The target was a polyketide cyclase from Actinomycetes.

Target sequence: MSAVSLNRYRFRSVWHVCAPPEAVYEVLSDIANYPRWWPEVRSATRIDDESGELRCRSFLPFDLVVRVRHSIRNQQAGLLRATLSGDLEGFASWEIIGRDGGTDLVFDQEVVVHKALLRRLVLIAKPFFRGNHDLMMRGGLKGLKQQLRIKAASRPD

Starting minibinder: SEELYRAIVDFLDRYLRENYPDFDYEDEDYKIYFNTIKEVAAIIVEAYYSGLIDEEEFRKSLKLQHKLMVLGFKRIFFDEYDPNFRLD

Folding the sequences together gives this model.
Amino acid sequence: MSAVSLNRYRFRSVWHVCAPPEAVYEVLSDIANYPRWWPEVRSATRIDDESGELRCRSFLPFDLVVRVRHSIRNQQAGLLRATLSGDLEGFASWEIIGRDGGTDLVFDQEVVVHKALLRRLVLIAKPFFRGNHDLMMRGGLKGLKQQLRIKAASRPD
Amino acid sequence: SEELYRAIVDFLDRYLRENYPDFDYEDEDYKIYFNTIKEVAAIIVEAYYSGLIDEEEFRKSLKLQHKLMVLGFKRIFFDEYDPNFRLD
Repeated sequence: MSAVSLNRYRFRSVWHVCAPPEAVYEVLSDIANYPRWWPEVRSATRIDDESGELRCRSFLPFDLVVRVRHSIRNQQAGLLRATLSGDLEGFASWEIIGRDGGTDLVFDQEVVVHKALLRRLVLIAKPFFRGNHDLMMRGGLKGLKQQLRIKAASRPD
Repeated sequence: SEELYRAIVDFLDRYLRENYPDFDYEDEDYKIYFNTIKEVAAIIVEAYYSGLIDEEEFRKSLKLQHKLMVLGFKRIFFDEYDPNFRLD
């Protein structure tokens, strides 16, 4: 059956934050701490040194449970990439680019959604899932900015 | 048609405001959320007028949208979770 394209999503977002790229990398590379600042990430459980499991809130009638395995962790290049499995299968990445006055972040994600309810939601699943993603990214950006302010306030002058 | 779309959106909006009168409907995350609800209504109406779905399917889709809207609104803005949710 070739219905995979109906459940496939590609997302790209560009964020700007007023913090040095080193601080941004430290926050984004610490996936276990995401629930502390990213409201839509309900929990993060470490599996081993390279992987963990995230439970993400959704306004659809289910949470998304996603296993995350690091594939690239390169601070010098400003790259974080993980493979995703479970309710989402694919990848997500951050590109962290130092700029005059702060840091640009490029979020890139391509996933197939594996949820049984999608067959019953086929007509309306895409706008619901896209809308949920948009809300999650808005919450993530606001949370990241706040986390970076806290981190900056705790650094010695 | 545009009239039917607007009637559906107006009904969903009034439903939330009547049942959750103390909620801050100027919240920016709510506006994003409700824009998604409007997109879903538009898809259902277009599918009906284009003949992709019949009247029975149309009514079932609207009922499902309403149920999903209320559940999603509660999950996002009130952190309420229904572990026993079913589509039927």

All structures and binding effects described here were computed, and only experiments could confirm them.

## Mutant 1: E39→W

Binder E39, in helix 2, only grazed target P127. When it became tryptophan, computed binding went down sharply, and the starting design remained the template. The model found no reliable placement for the mutant, perhaps because the indole ring was too bulky for this margin of the interface.

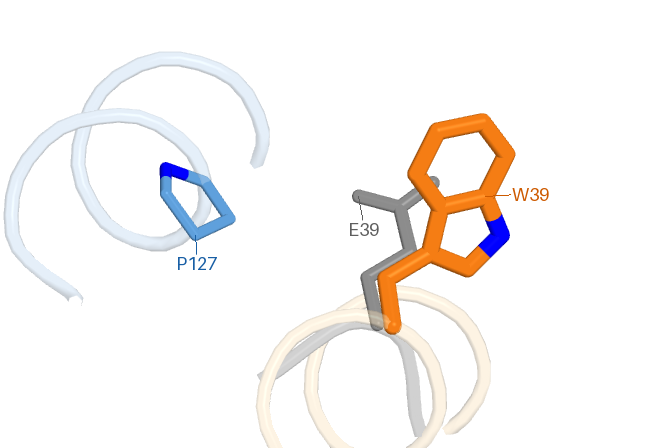
E39→W overlaid on the template's pose near target P127, with the old side chain gray, the new one orange and the target blue. The close-ups each come from a single predicted structure, whose polar contacts are dashed; the description keeps to bonds found in a majority of the models.

## Mutant 2: V40→A

Alanine replaced V40, which rested against target I124, P127 and F128. The mutant scored above the template and took its place. A40 kept the contacts with I124 and F128 but lost P127, while binder T36 lost target G131. The gain suggested that space was tight where helix 2 met this target helix.

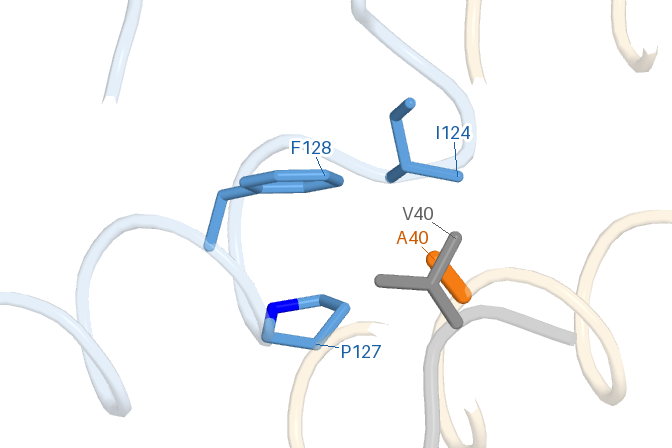
V40→A beside target I124, P127 and F128.

## Mutant 3: A40→Y

The same position, now touching target I124 and F128, received tyrosine. By the model, this mutant was far less likely to bind, so alanine stayed. No convincing complex formed, as expected if the site suited a methyl group and could not house a ring.

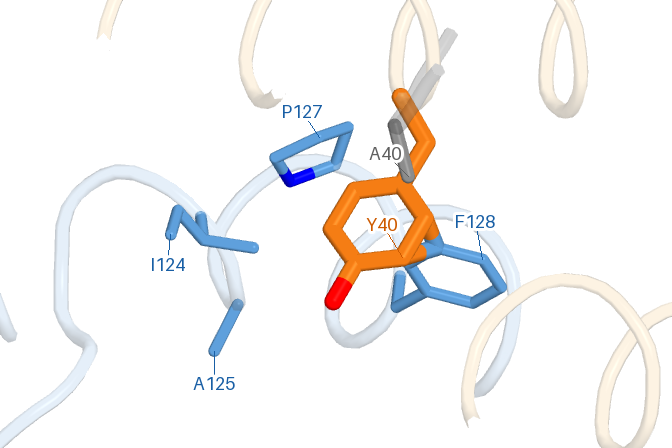
A40→Y with target I124, A125, P127 and F128.

## Mutant 4: Y33→F

This substitution removed the hydroxyl from Y33, a helix 2 residue lying against target F59. Computed binding went up, and F33 was carried forward. The ring now reached target L135 as well as F59, and probably suited these nonpolar neighbors better without a polar group to bury. Among other shifts, binder T36 traded target F59 for G131, and binder D79 lost its salt bridge to target R42.

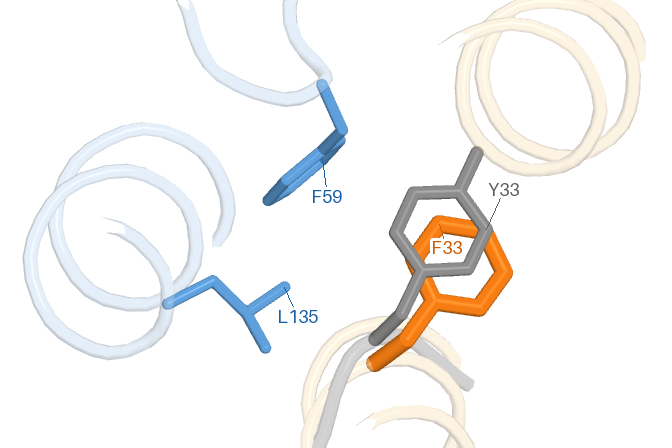
Y33→F beside target F59 and L135.

## Mutant 5: D29→N, E39→Y

Binder D29 touched target L135 and formed salt bridges with R138 and K142, whereas binder E39 skimmed target P127. The double mutant scored far below the template and was dropped. Its position on the target was uncertain. Neutralizing D29 or putting another ring at position 39 could each have been responsible.

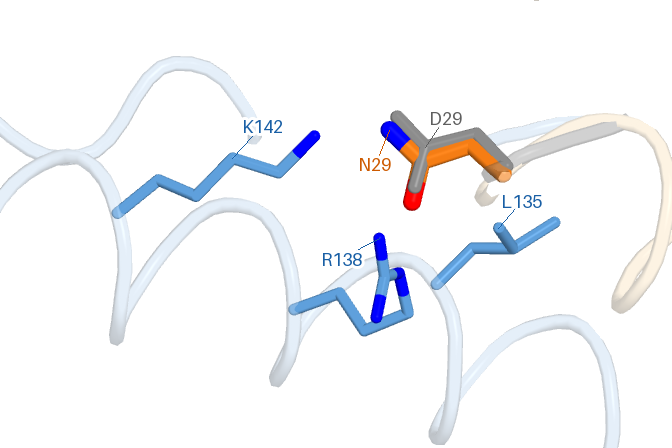
D29→N overlaid on the template's pose, with target L135, R138 and K142.

## Mutant 6: L52→F, I76→F

Phenylalanine replaced both L52, a loop residue just brushing target L123, and I76, which met target F59 from helix 3. The modelled interface improved, making this the template. F52 settled against L123, and F76 spanned target E40, S58, F59 and L135, although binder R75 lost a hydrogen bond to the S58 backbone. Broader packing likely helped, but neither substitution was tested alone.

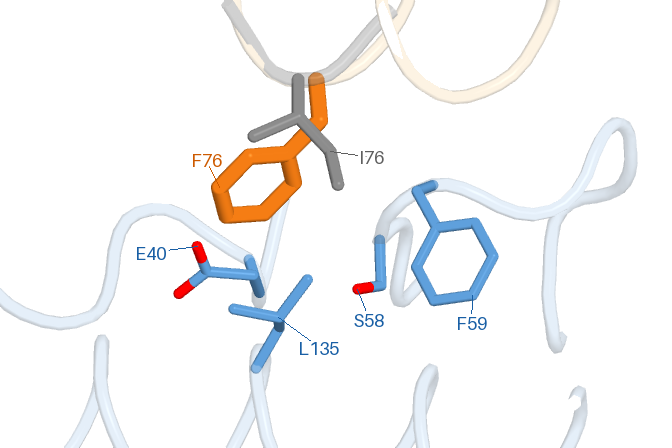
I76→F among target E40, S58, F59 and L135.

## Mutant 7: D29→V, I32→H, I43→F

In helix 2, D29 paired with target R138 and K142, I32 lay against target L135 and R138, and I43 covered target L123 and P127. Replacing all three sent computed binding steeply down, and the template was kept. The model could not place the mutant with confidence. Lost charge pairing, added polarity and crowding were all plausible causes.

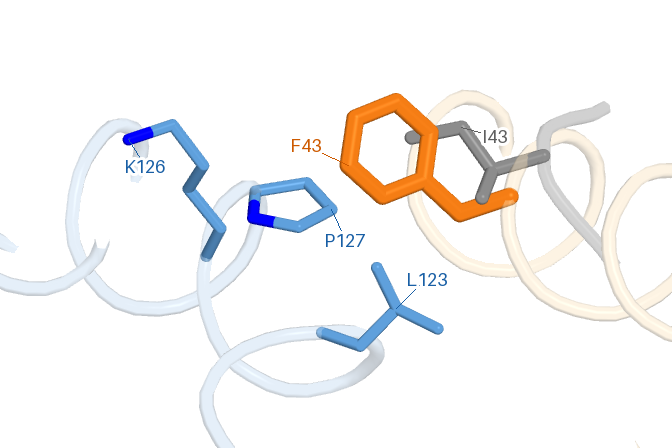
I43→F near target L123, K126 and P127.

## Mutant 8: L87→F

Near the binder's C terminus, loop residue L87 touched target L117 and R120. With phenylalanine there, the mutant scored below the template and was set aside. F87 added target L121, but binder F85 lost target L117. The larger side chain may have gained its contact at a neighbor's expense.

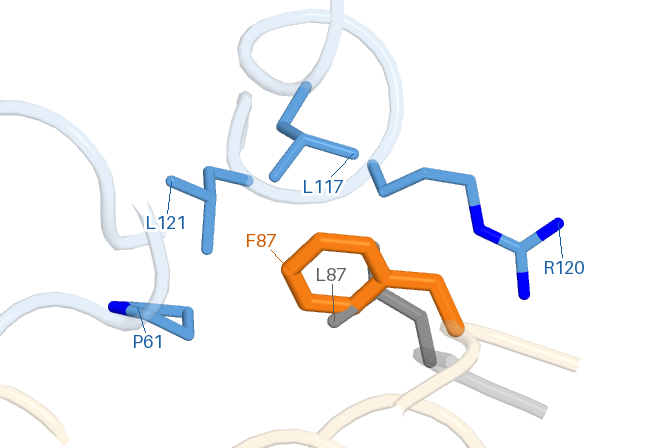
L87→F with target P61, L117, R120 and L121.

## Mutant 9: I53→Y, L64→F, L87→F

Aromatic residues replaced I53, next to target L123; L64, on target L121 and I124; and L87, on target L117 and R120. The modelled interface deteriorated, leaving the template unchanged. Y53 kept L123, F64 lost I124, and F87 lay against target P61, F62 and L117. Binder A47 and F85 also lost contacts, so the rings seemed to redistribute packing without improving it.

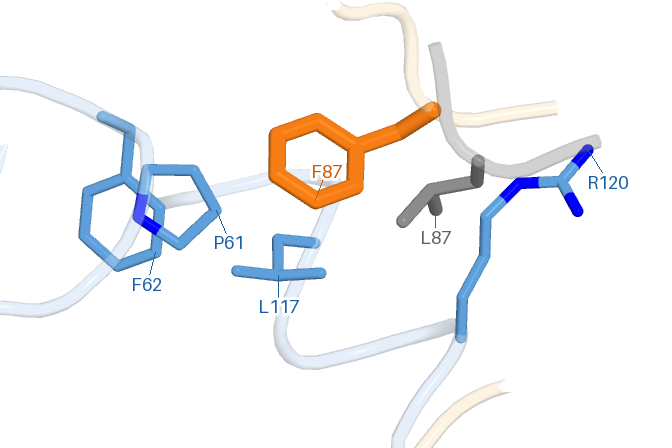
L87→F near target P61, F62, L117 and R120, with the template overlaid on the mutant's pose.

## Mutant 10: I32→D, E39→W, D79→Q

Binder I32 leaned on target L135 and R138, E39 hardly reached target P127, and binder D79 had no stable partner. The model rated the triple mutant much less likely to bind, and it was discarded. No dependable bound structure emerged. E39→W had done as much alone, so the other two substitutions could not be judged.

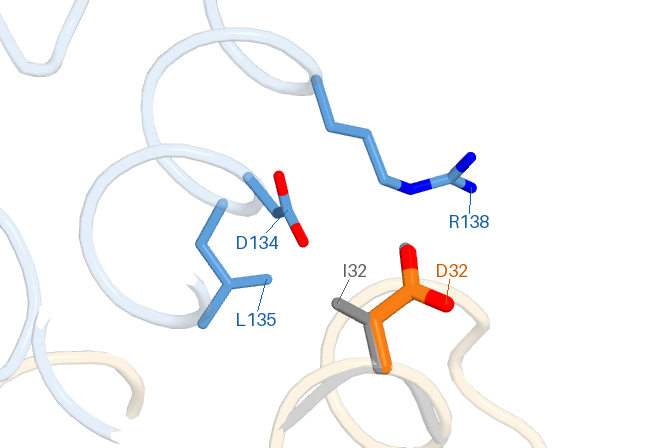
I32→D overlaid on the template's pose, with target D134, L135 and R138.

## Mutant 11: I37→R, R75→P, Y81→F

Binder I37 touched target F128, and binder Y81 grazed target R57. R75, in helix 3, lay along target R57, F59 and P61, with a hydrogen bond to the L60 backbone and a salt bridge to D63. Computed binding went far down, and the template stood. The mutant had no well-defined placement. Proline would remove arginine's polar interactions and might break the helix, while arginine at 37 would bring charge to a nonpolar patch.

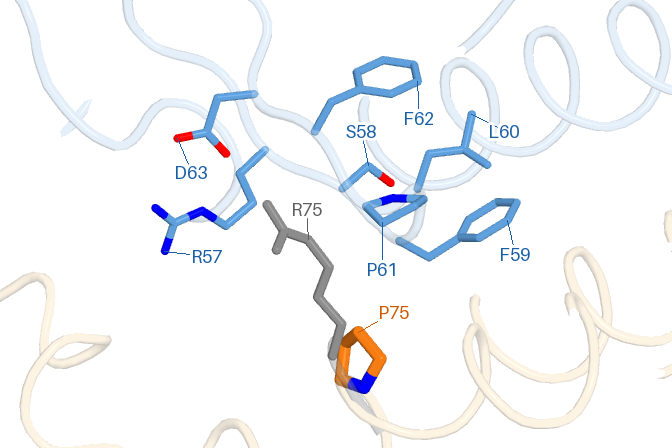
R75→P overlaid on the template's pose, along target residues R57 to D63.

## Mutant 12: I32→L, Q65→L, F76→Q

In the template, I32 contacted target L135 and R138, Q65 brushed target I124 and F128, and F76 covered target E40, S58, F59 and L135. The mutant scored far lower and was not kept. L32 added target D134 and L65 rested on F128, but Q76 retained only L135, and binder I37 lost F128. Removing the aromatic ring was a likely contributor, though its effect was not isolated.

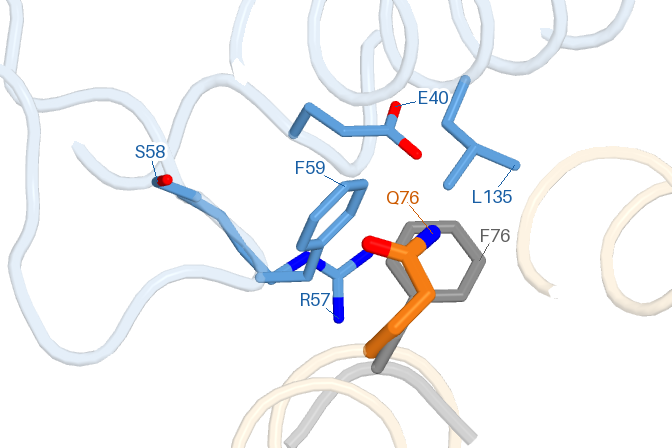
F76→Q with target E40, R57, S58, F59 and L135.

## Mutant 13: F52→L, L71→A, L87→F

Binder F52 lay on target L123, L71 in helix 3 made no lasting target contact, and L87 touched target L117 and R120. The mutant was more likely to bind, by the model, and became the template. The restored L52 only grazed L123, A71 still had no steady partner, and F87 added target L121, while some contacts elsewhere disappeared. These contacts did not explain the gain. Since L87→F alone had lowered computed binding, the accompanying substitutions apparently altered or outweighed its effect.

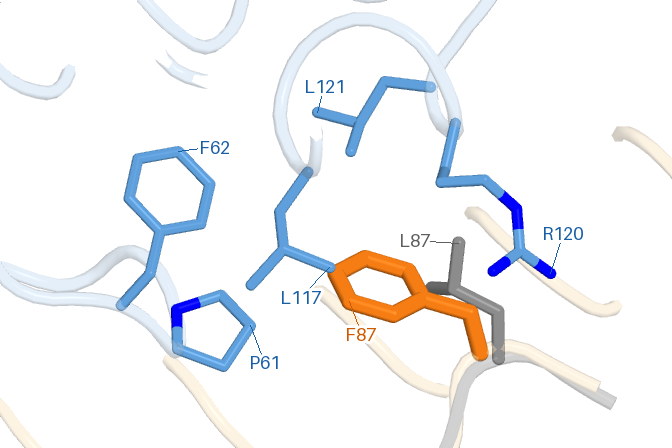
L87→F among target P61, F62, L117, R120 and L121.

## Mutant 14: Q65→M

Methionine replaced Q65, a helix 3 residue at the fringe of target I124 and F128. Computed binding was essentially unchanged, and glutamine was retained. M65 made the same glancing contacts, probably too slight for its greater hydrophobicity to matter.

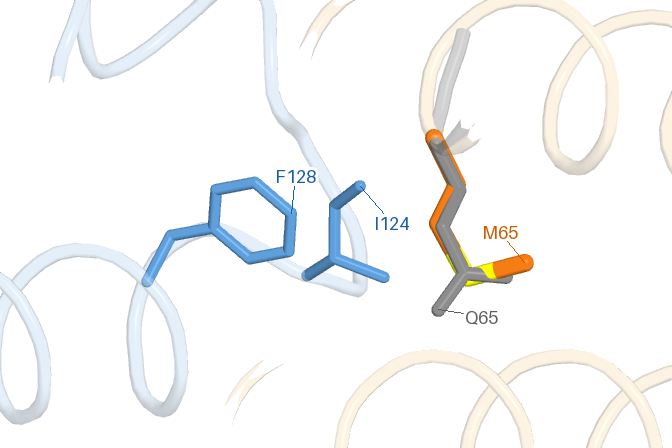
Q65→M near target I124 and F128.

## Mutant 15: A40→L, I43→V

Binder A40, facing target I124 and F128, was enlarged, while I43, facing target L123 and P127, was shortened. The modelled interface deteriorated severely, and neither substitution was adopted. The model settled on no credible complex. Crowding at position 40 would fit the results with valine and tyrosine, although reduced packing at 43 may have contributed.

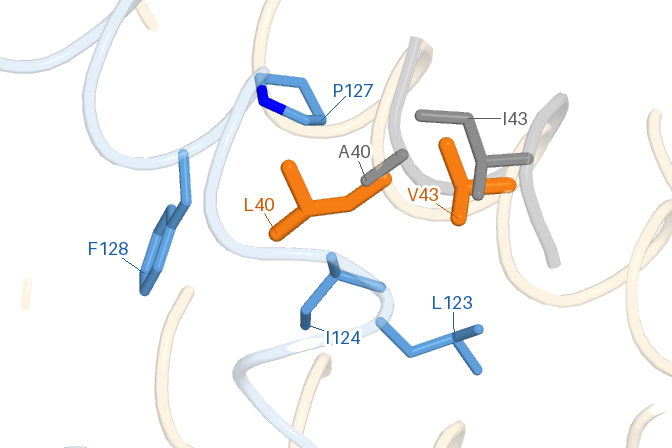
A40→L and I43→V with target L123, I124, P127 and F128.

## What the predictions favored

Mutant 13 was the best design, scoring far above the start with a confidently modelled interface. It carried Y33→F, V40→A, L71→A, I76→F and L87→F.

Final sequence: SEELYRAIVDFLDRYLRENYPDFDYEDEDYKIFFNTIKEAAAIIVEAYYSGLIDEEEFRKSLKLQHKLMVAGFKRFFFDEYDPNFRFD

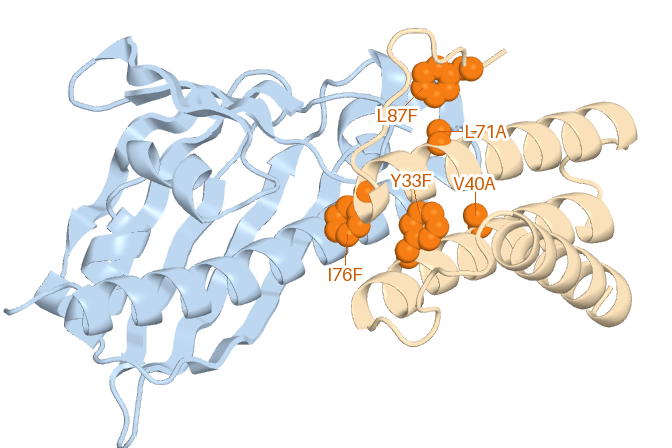
The final complex, with the target pale blue, the binder pale orange and side chains that differ from the start as orange spheres.

The predictions favored a nonpolar binder face fitted closely to the target surface from L121 to F128, with alanine at 40 and aliphatic side chains at 37, 43, 44, 64 and 68. Target F59 and L135 were best served by phenylalanine at binder position 33 and probably 76, with I32 also covering L135. Charge pairs flanked this core: binder D29 with target R138 and K142, and binder R75 with target D63. Phenylalanine at 87 was favored only in one combination.

The model argued against bulky residues at 40 and large rings at 39. Mutants that removed the charges at 29 or 75, or put polar residues at 32, 37 or 76, also scored poorly, though always alongside other substitutions.